# A minibinder against a bacterial 4Fe-4S ferredoxin-type domain

The surface this binder covers joins the target's N-terminal tail, a pair of strands and a loop rich in proline and glycine. The target is a bacterial 4Fe-4S ferredoxin-type domain-containing protein, and the binder is a helical chain of 75 residues. All structures and outcomes here come from computation, with nothing measured.

Target: MSLFRSPLRPPGAAAEKDFTRLCVRCGQCVEVCPHQCLELMGGFGRERRTPRVTPRRAPCRLCMKCPPACPSGALDPSITDMHRAGMGRAYILRDRCHNYTDGTICMTCYDRCPLRGKAVVLSGGITPAVTTACVGCGVCEYVCPVKAVEVLPASAPGVPPTAAPTLKVPGGGA

Starting binder: QSKKEYEEKKKKFKKALERNFEKKFGISPKGSSKLIDEITNEILRIYGYQEEFTEEYMEKVAKEIIDLLKEEMSQ

Predicted starting complex, target first:
Amino acid sequence: MSLFRSPLRPPGAAAEKDFTRLCVRCGQCVEVCPHQCLELMGGFGRERRTPRVTPRRAPCRLCMKCPPACPSGALDPSITDMHRAGMGRAYILRDRCHNYTDGTICMTCYDRCPLRGKAVVLSGGITPAVTTACVGCGVCEYVCPVKAVEVLPASAPGVPPTAAPTLKVPGGGA
Amino acid sequence: QSKKEYEEKKKKFKKALERNFEKKFGISPKGSSKLIDEITNEILRIYGYQEEFTEEYMEKVAKEIIDLLKEEMSQ
Repeated sequence: MSLFRSPLRPPGAAAEKDFTRLCVRCGQCVEVCPHQCLELMGGFGRERRTPRVTPRRAPCRLCMKCPPACPSGALDPSITDMHRAGMGRAYILRDRCHNYTDGTICMTCYDRCPLRGKAVVLSGGITPAVTTACVGCGVCEYVCPVKAVEVLPASAPGVPPTAAPTLKVPGGGA
Repeated sequence: QSKKEYEEKKKKFKKALERNFEKKFGISPKGSSKLIDEITNEILRIYGYQEEFTEEYMEKVAKEIIDLLKEEMSQ
């Protein structure tokens, strides 16, 4: 059983159970994406014809064009700030990352991160570390030369919300 | 030393998962030991070396997983 089978959704997506009810499967988010990172899912279930990102094929570049294009609110049209994309979070697999396993200096995930210095920082000046500011776009997973980065969707167990600077709902999180 | 810490987290997480399984389903987790081990290994693969994977977060993650399993079984 794969606990991480939930798809990585486009920026601004509602919670997964609400997403599949709200999405009208129109494909407008796919059409507006200039980086062609979204694909409509196949199959016969609730997820059929709903959009996902597969970072190793093509990551989200955080252009933020897809939420305003969504007619149903499955992607929240008010989410236009890439820092609020809320797609998920990247995790560096320390048993595969050469910086962690043998001290090889590699900063590719840091260098290529659209939010570098916030979402990915350099611990000790040389060792990449992912922070709570990560939005889960998948660029770091795409560019890692040894496939040591895995992005989990926001709906996956244990994935914290992206750090939010605005008003909190009482009892909500963080 | 980090391998020792990882194995300690693995044991603690497995126990948290077993407790939550029994609480949610009302049956012994022993009949599902393969599933429990697979989940434990997958979670530790991702989270085992992450600093925020403390005992508090282990319990939270274990509960979330068991709730998710219950939802999948009711579909």

Each mutant carries replacements in the binder and is compared with the incumbent, the best design so far.

## Helix 2 and the target's tail

What happens on changing phenylalanine 21 to tryptophan and isoleucine 39 to histidine? Phe21 has no steady target contact, while Ile39 rests on target Leu3. The mutant comes out ahead in the prediction and becomes the incumbent, carrying both replacements forward. Trp21 makes no lasting contact and His39 still meets Leu3. Binder Glu42 moves from near the like-charged target Glu150 to hydrogen-bond with Ser2 and the Leu3 backbone, which may explain the gain.

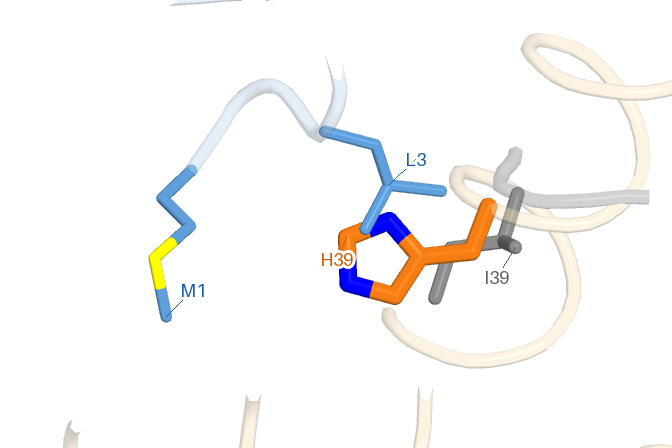
Isoleucine 39 to histidine beside target Met1 and Leu3, with the old side chain gray, the new one orange and target residues blue. These views use one predicted model apiece and draw its polar contacts as dashes; the text counts only contacts that most of the models share.

How does glutamate 42 to arginine fare with tyrosine 47 to isoleucine? Glu42 holds the target's tail; Tyr47 packs against target Tyr91 and Gly158 and hydrogen-bonds to the Pro157 and Gly158 backbone. The calculation strongly disfavors this pair. Arg42 trades the tail bonds for a salt bridge to target Glu150 and nears the positive Arg5, while Ile47 keeps only Tyr91. Losing hydrogen bonds at both sites probably hurts.

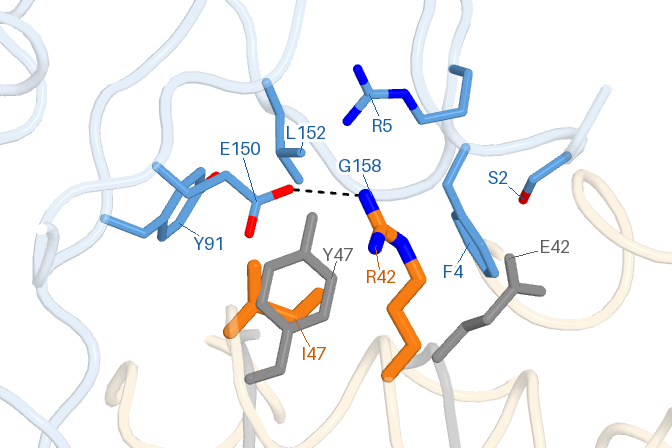
Glutamate 42 to arginine and tyrosine 47 to isoleucine, with target Ser2, Phe4, Arg5, Tyr91, Glu150 and Gly158.

## Around target Tyr91 and Gly158

What about tyrosine 47 to arginine with tyrosine 57 to isoleucine? Both tyrosines pack against target Gly158 and bond to its backbone. The mutant ranks lower. Arg47 keeps that bond and the contact with target Tyr91 but loses the bond to Pro157, and Ile57 has no steady partner. Tyrosine's combination of ring and hydroxyl seems to suit this exposed backbone.

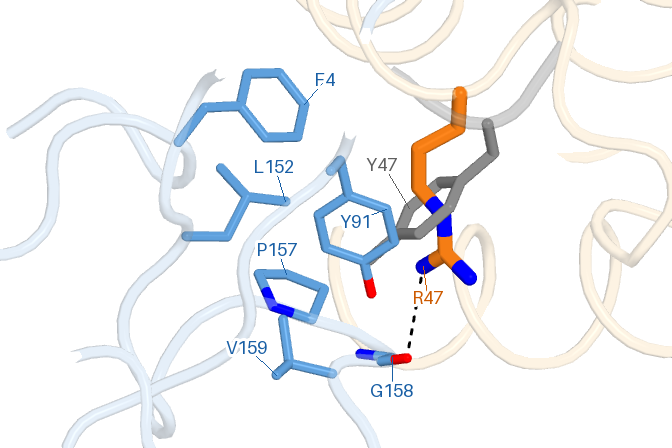
Tyrosine 47 to arginine near target Tyr91, Pro157 and Gly158.

What follows from glutamine 50 to valine and tyrosine 57 to glutamine? Gln50 hydrogen-bonds to the backbone of target Ile92, and Tyr57 to that of Gly158. This mutant comes out behind in the prediction. Val50 lies against target Tyr91, but its side chain cannot hydrogen-bond, and Gln57 loses steady contact. Either missing bond could matter.

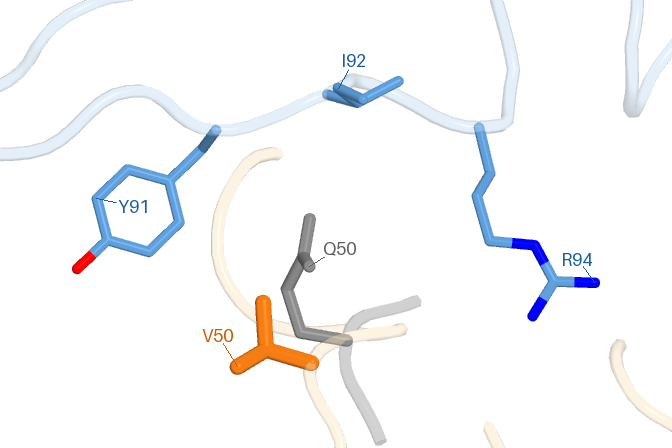
Glutamine 50 to valine beside target Tyr91, Ile92 and Arg94.

## Helix 2 between the strands and the tail

How does the complex respond to isoleucine 46 to alanine and glutamate 52 to glutamine? Ile46 nestles among target Phe4, Tyr91, Glu150 and Leu152, while Glu52 forms a salt bridge with Arg89. The pair is predicted to destabilize the complex greatly. Both new residues only graze the target. Alanine probably leaves a largely hydrophobic hollow unfilled, and neutral glutamine cannot keep the salt bridge.

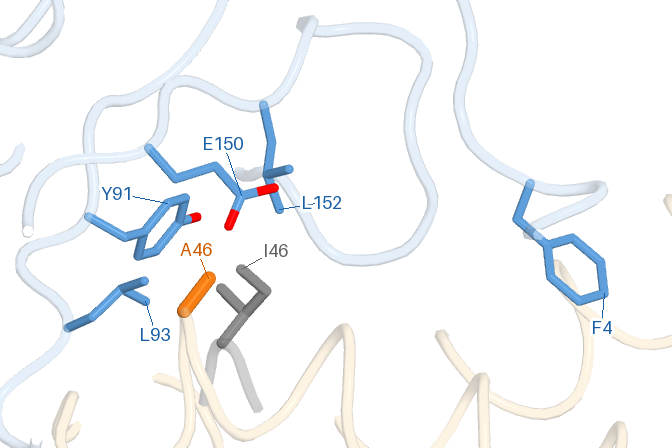
Isoleucine 46 to alanine among target Phe4, Tyr91, Leu93, Glu150 and Leu152.

Where do glutamate 38 to tyrosine and glutamate 42 to lysine lead? Glu38 has no steady target partner, whereas Glu42 bonds to target Ser2 and Leu3. The calculation disfavors the mutant. Tyr38 just brushes target Met1, and Lys42 lies against Phe4 without the tail bonds, plausibly because lysine cannot accept hydrogen bonds. Binder Arg45 also switches its salt bridge from target Glu150 to Asp95.

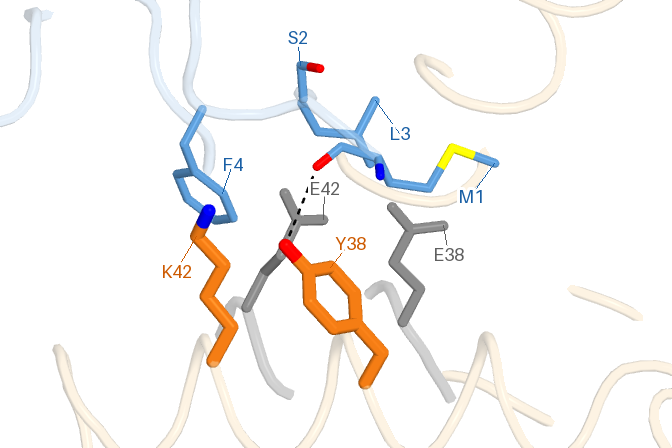
Glutamate 42 to lysine and glutamate 38 to tyrosine along target Met1, Ser2, Leu3 and Phe4.

What is the effect of isoleucine 46 to leucine with glutamate 64 to glutamine? Ile46 sits between the target's strands and Phe4, and Glu64 bonds to the Gly158 backbone. The mutant ranks far lower. Gln64 keeps its bond, but Leu46 misses target Tyr91, and binder Glu42 releases the tail. Side-chain shape may matter at position 46, although neither replacement is tested alone.

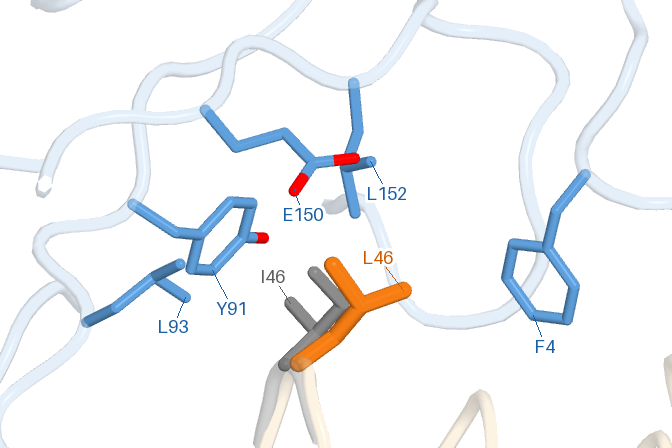
Isoleucine 46 to leucine among target Phe4, Tyr91, Glu150 and Leu152.

How does glutamate 42 to arginine do alongside methionine 73 to leucine? Glu42 grips target Ser2 and Leu3; Met73 has no steady contact. The prediction puts this mutant behind. Leu73 stays clear of the target, while Arg42 leaves the tail bonds to pair with target Glu150. The binder shifts and its Arg45 loses Glu150, suggesting that the arginines compete for one partner.

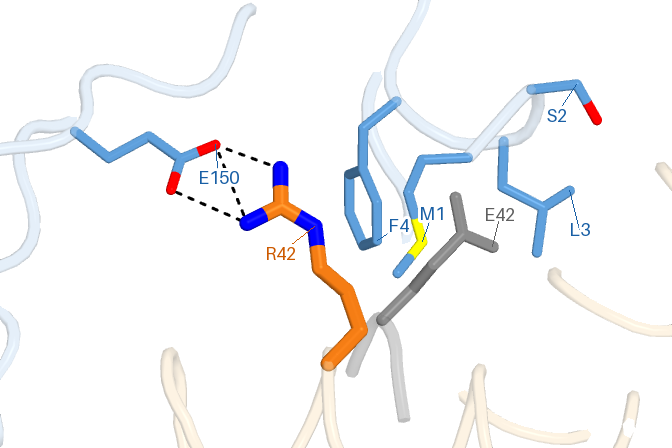
Glutamate 42 to arginine with target Ser2, Leu3, Phe4 and Glu150.

## The binder's loops and helix 3

What comes of glutamate 51 to alanine and valine 61 to methionine? Glu51 pairs with target Arg94, and Val61 lightly touches Pro157 and Gly158. The mutant is disfavored by the calculation. Ala51 meets target Gly171, Met61 only skims Gly158, and binder Tyr47 loses its bond to Pro157. The lost salt bridge and disturbed loop contacts are both plausible causes.

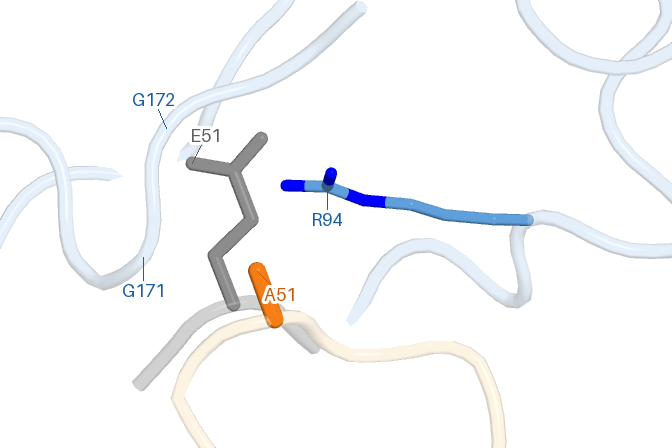
Glutamate 51 to alanine near target Arg94, Gly171 and Gly172.

And glycine 31 to asparagine with isoleucine 65 to alanine? Gly31 has no steady target contact, while Ile65 packs against target Leu3 and Pro157. The pair is predicted to stabilize the complex, and both replacements pass into the new incumbent. Asn31 stays off the interface, and Ala65 keeps both partners. Binder Leu68 and Leu69 now reach target Leu3, with Leu69 also meeting Met1. A smaller side chain may let helix 3 settle closer.

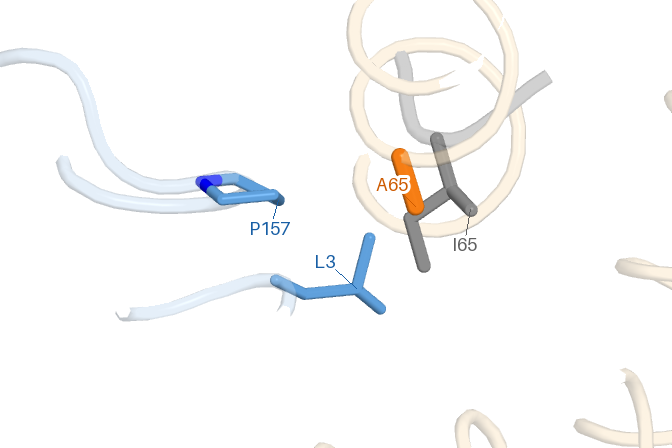
Isoleucine 65 to alanine beside target Leu3 and Pro157.

What if the changes are glutamate 64 to glutamine and alanine 65 to isoleucine? Glu64 touches target Pro157 and bonds to the Gly158 backbone; Ala65 meets Leu3 and Pro157. The mutant ranks lower. Gln64 keeps only the bond, and Ile65 retains both partners, but binder Leu68 and Leu69 lose target Leu3. This fits the idea that bulk at position 65 holds its neighbors away.

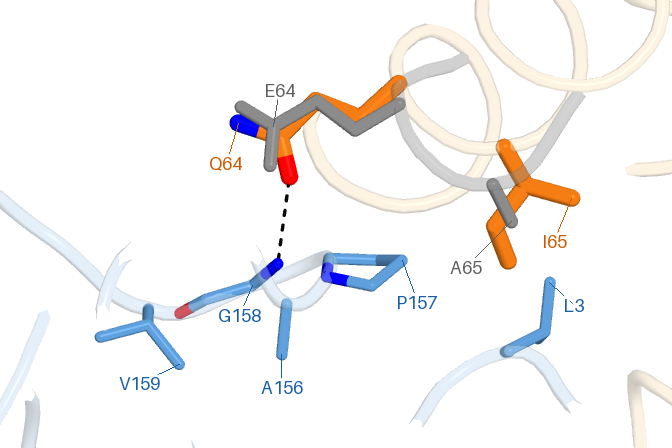
Glutamate 64 to glutamine and alanine 65 to isoleucine near target Leu3, Pro157 and Gly158.

## Packing at target Leu3 and Phe4

How do isoleucine 43 to alanine and glutamine 75 to glycine compare? Ile43 lies against target Leu3 and Phe4, while Gln75 scarcely reaches Arg46. The mutant falls behind in the prediction. Gly75 gains a backbone hydrogen bond to target Arg46, but Ala43 keeps only Phe4, and binder Ile46 and Leu69 lose tail contacts. Thinner hydrophobic packing is the likely cost.

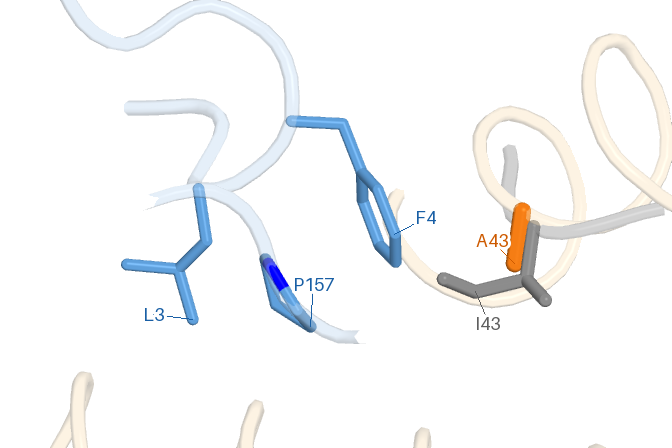
Isoleucine 43 to alanine near target Leu3, Phe4 and Pro157.

What happens with glutamate 42 to methionine and tyrosine 57 to methionine? Glu42 hydrogen-bonds to target Ser2 and Leu3, and Tyr57 to Gly158. This mutant comes out far behind in the prediction. Met42 hardly contacts Leu3, Met57 touches Gly158 without bonding, and the binder shifts. Nonpolar side chains appear to be poor substitutes at these polar contacts.

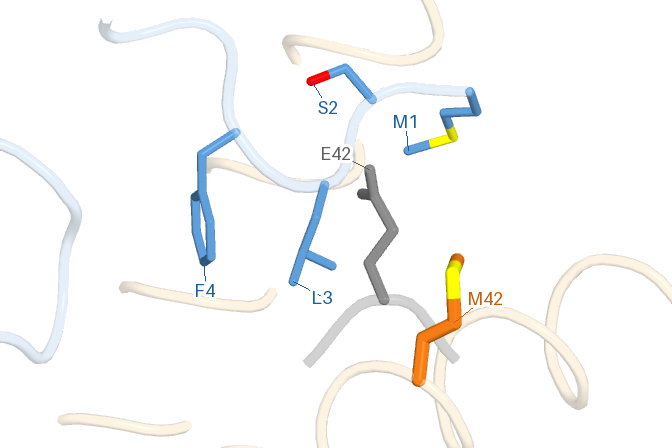
Glutamate 42 to methionine along target Met1, Ser2, Leu3 and Phe4.

## Backbone contacts around target Ile92 and Gly158

How does glutamine 50 to serine fare with glutamate 64 to glutamine? Gln50 bonds to the backbone of target Ile92; Glu64 meets Pro157 and Gly158. The calculation disfavors the pair. Gln64 preserves its contacts, but Ser50 has no steady partner, probably because it is too short. Binder Glu51 also loses its salt bridge to target Arg94.

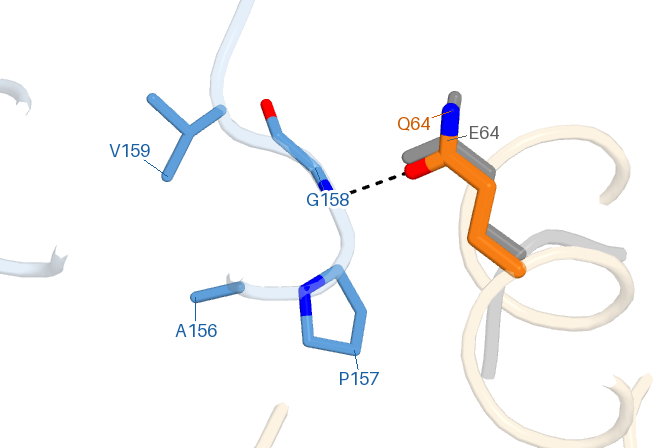
Glutamate 64 to glutamine beside target Ala156, Pro157, Gly158 and Val159.

What about tyrosine 49 to glutamine with glutamate 64 to alanine? Tyr49 rests on target Asp95, and Glu64 touches Pro157 and bonds to Gly158. The mutant ranks about level, so the incumbent stays. Gln49 hydrogen-bonds to Asp95 and to the backbone at target Arg94 and Asp95, while Ala64 keeps Pro157 but loses its bond. Gain and loss may cancel, or both may matter little.

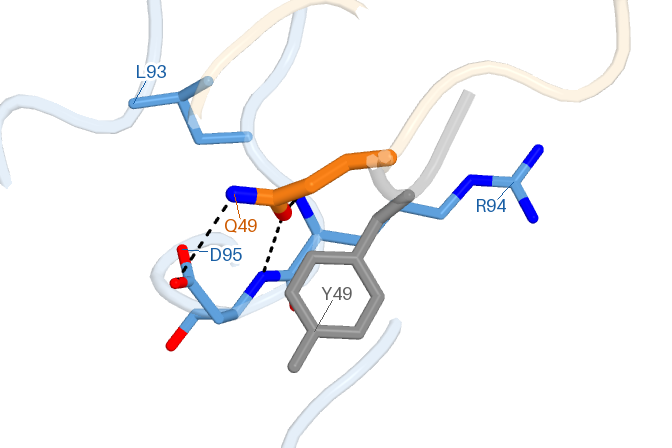
Tyrosine 49 to glutamine beside target Leu93, Arg94 and Asp95.

## Acidic side chains facing the tail

What results from glutamate 42 to aspartate and glutamate 72 to aspartate? Glu42 bonds to target Ser2 and Leu3, while Glu72 touches Met1 and pairs with Arg5. The pair is predicted to destabilize the complex. Asp42 meets only target Phe4, and Asp72 only Met1. Both keep their charge, so shorter reach is the likely explanation.

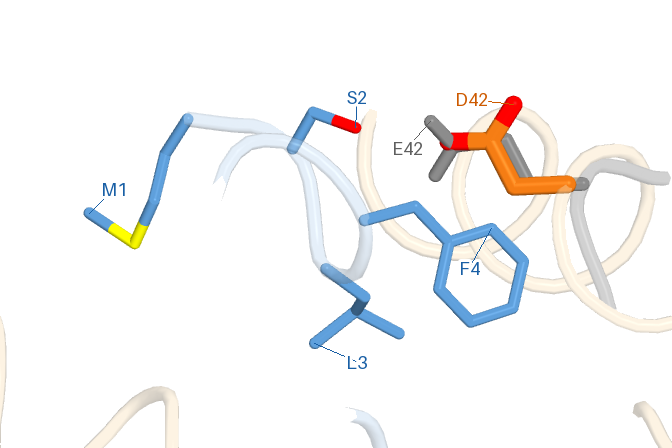
Glutamate 42 to aspartate along target Met1, Ser2, Leu3 and Phe4.

How does glutamate 42 to aspartate do with glutamine 50 to phenylalanine? Glu42 bonds to target Ser2 and the Leu3 backbone, and Gln50 to the Ile92 backbone. The mutant ranks lower. Asp42 holds Ser2 this time but again misses Leu3, while Phe50 packs against target Arg94, Pro170 and Gly171. The new packing apparently cannot make up for the lost backbone bonds.

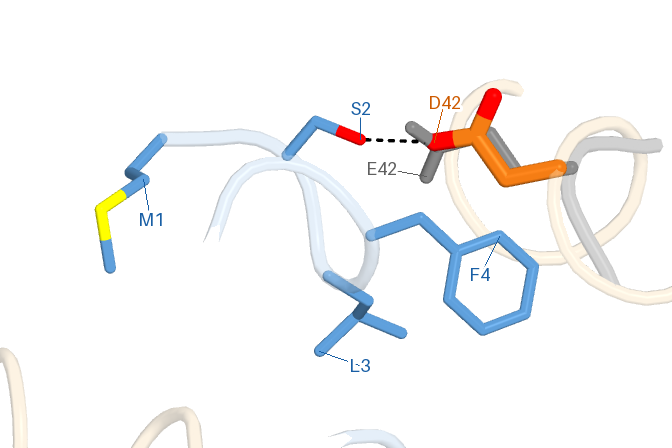
Glutamate 42 to aspartate with target Ser2, Leu3 and Phe4.

## What this target wants from a binder

The best design carries phenylalanine 21 to tryptophan, glycine 31 to asparagine, isoleucine 39 to histidine and isoleucine 65 to alanine. It ranks far higher than the start, with a confidently predicted interface.

Best binder: QSKKEYEEKKKKFKKALERNWEKKFGISPKNSSKLIDEHTNEILRIYGYQEEFTEEYMEKVAKEAIDLLKEEMSQ

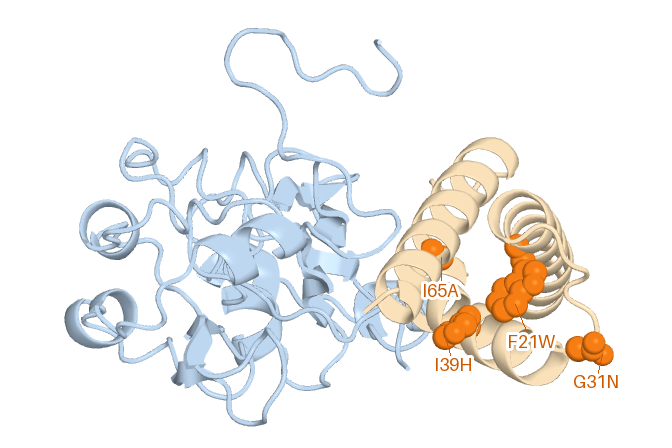
The whole final complex, with the target pale blue, the binder pale orange and side chains that differ from the start as orange spheres.

Because replacements came in pairs, preferences at single positions are inferences. The predictions favor a hydrophobic center, with binder Ile43 on target Leu3 and Phe4, and binder Ile46 against Phe4, Tyr91 and Leu152. They also favor a small residue at 65, with binder Leu68 and Leu69 closing around target Leu3.

Around that center, they favor side chains that can hydrogen-bond to the target's backbone: binder Glu42 to Leu3, Gln50 to Ile92, and Tyr47 and Tyr57 to the Pro157–Gly158 loop. The modelled salt bridges join binder Arg45, Glu51, Glu52 and Glu72 to target Glu150, Arg94, Arg89 and Arg5, respectively. Positions 49 and 64 tolerate glutamine and alanine when changed together.

The calculations argue against positive, nonpolar or shorter side chains at 42, shrinking Ile43, shrinking or reshaping Ile46, restoring bulk at 65, and giving up the backbone bonds made from 47, 50 and 57.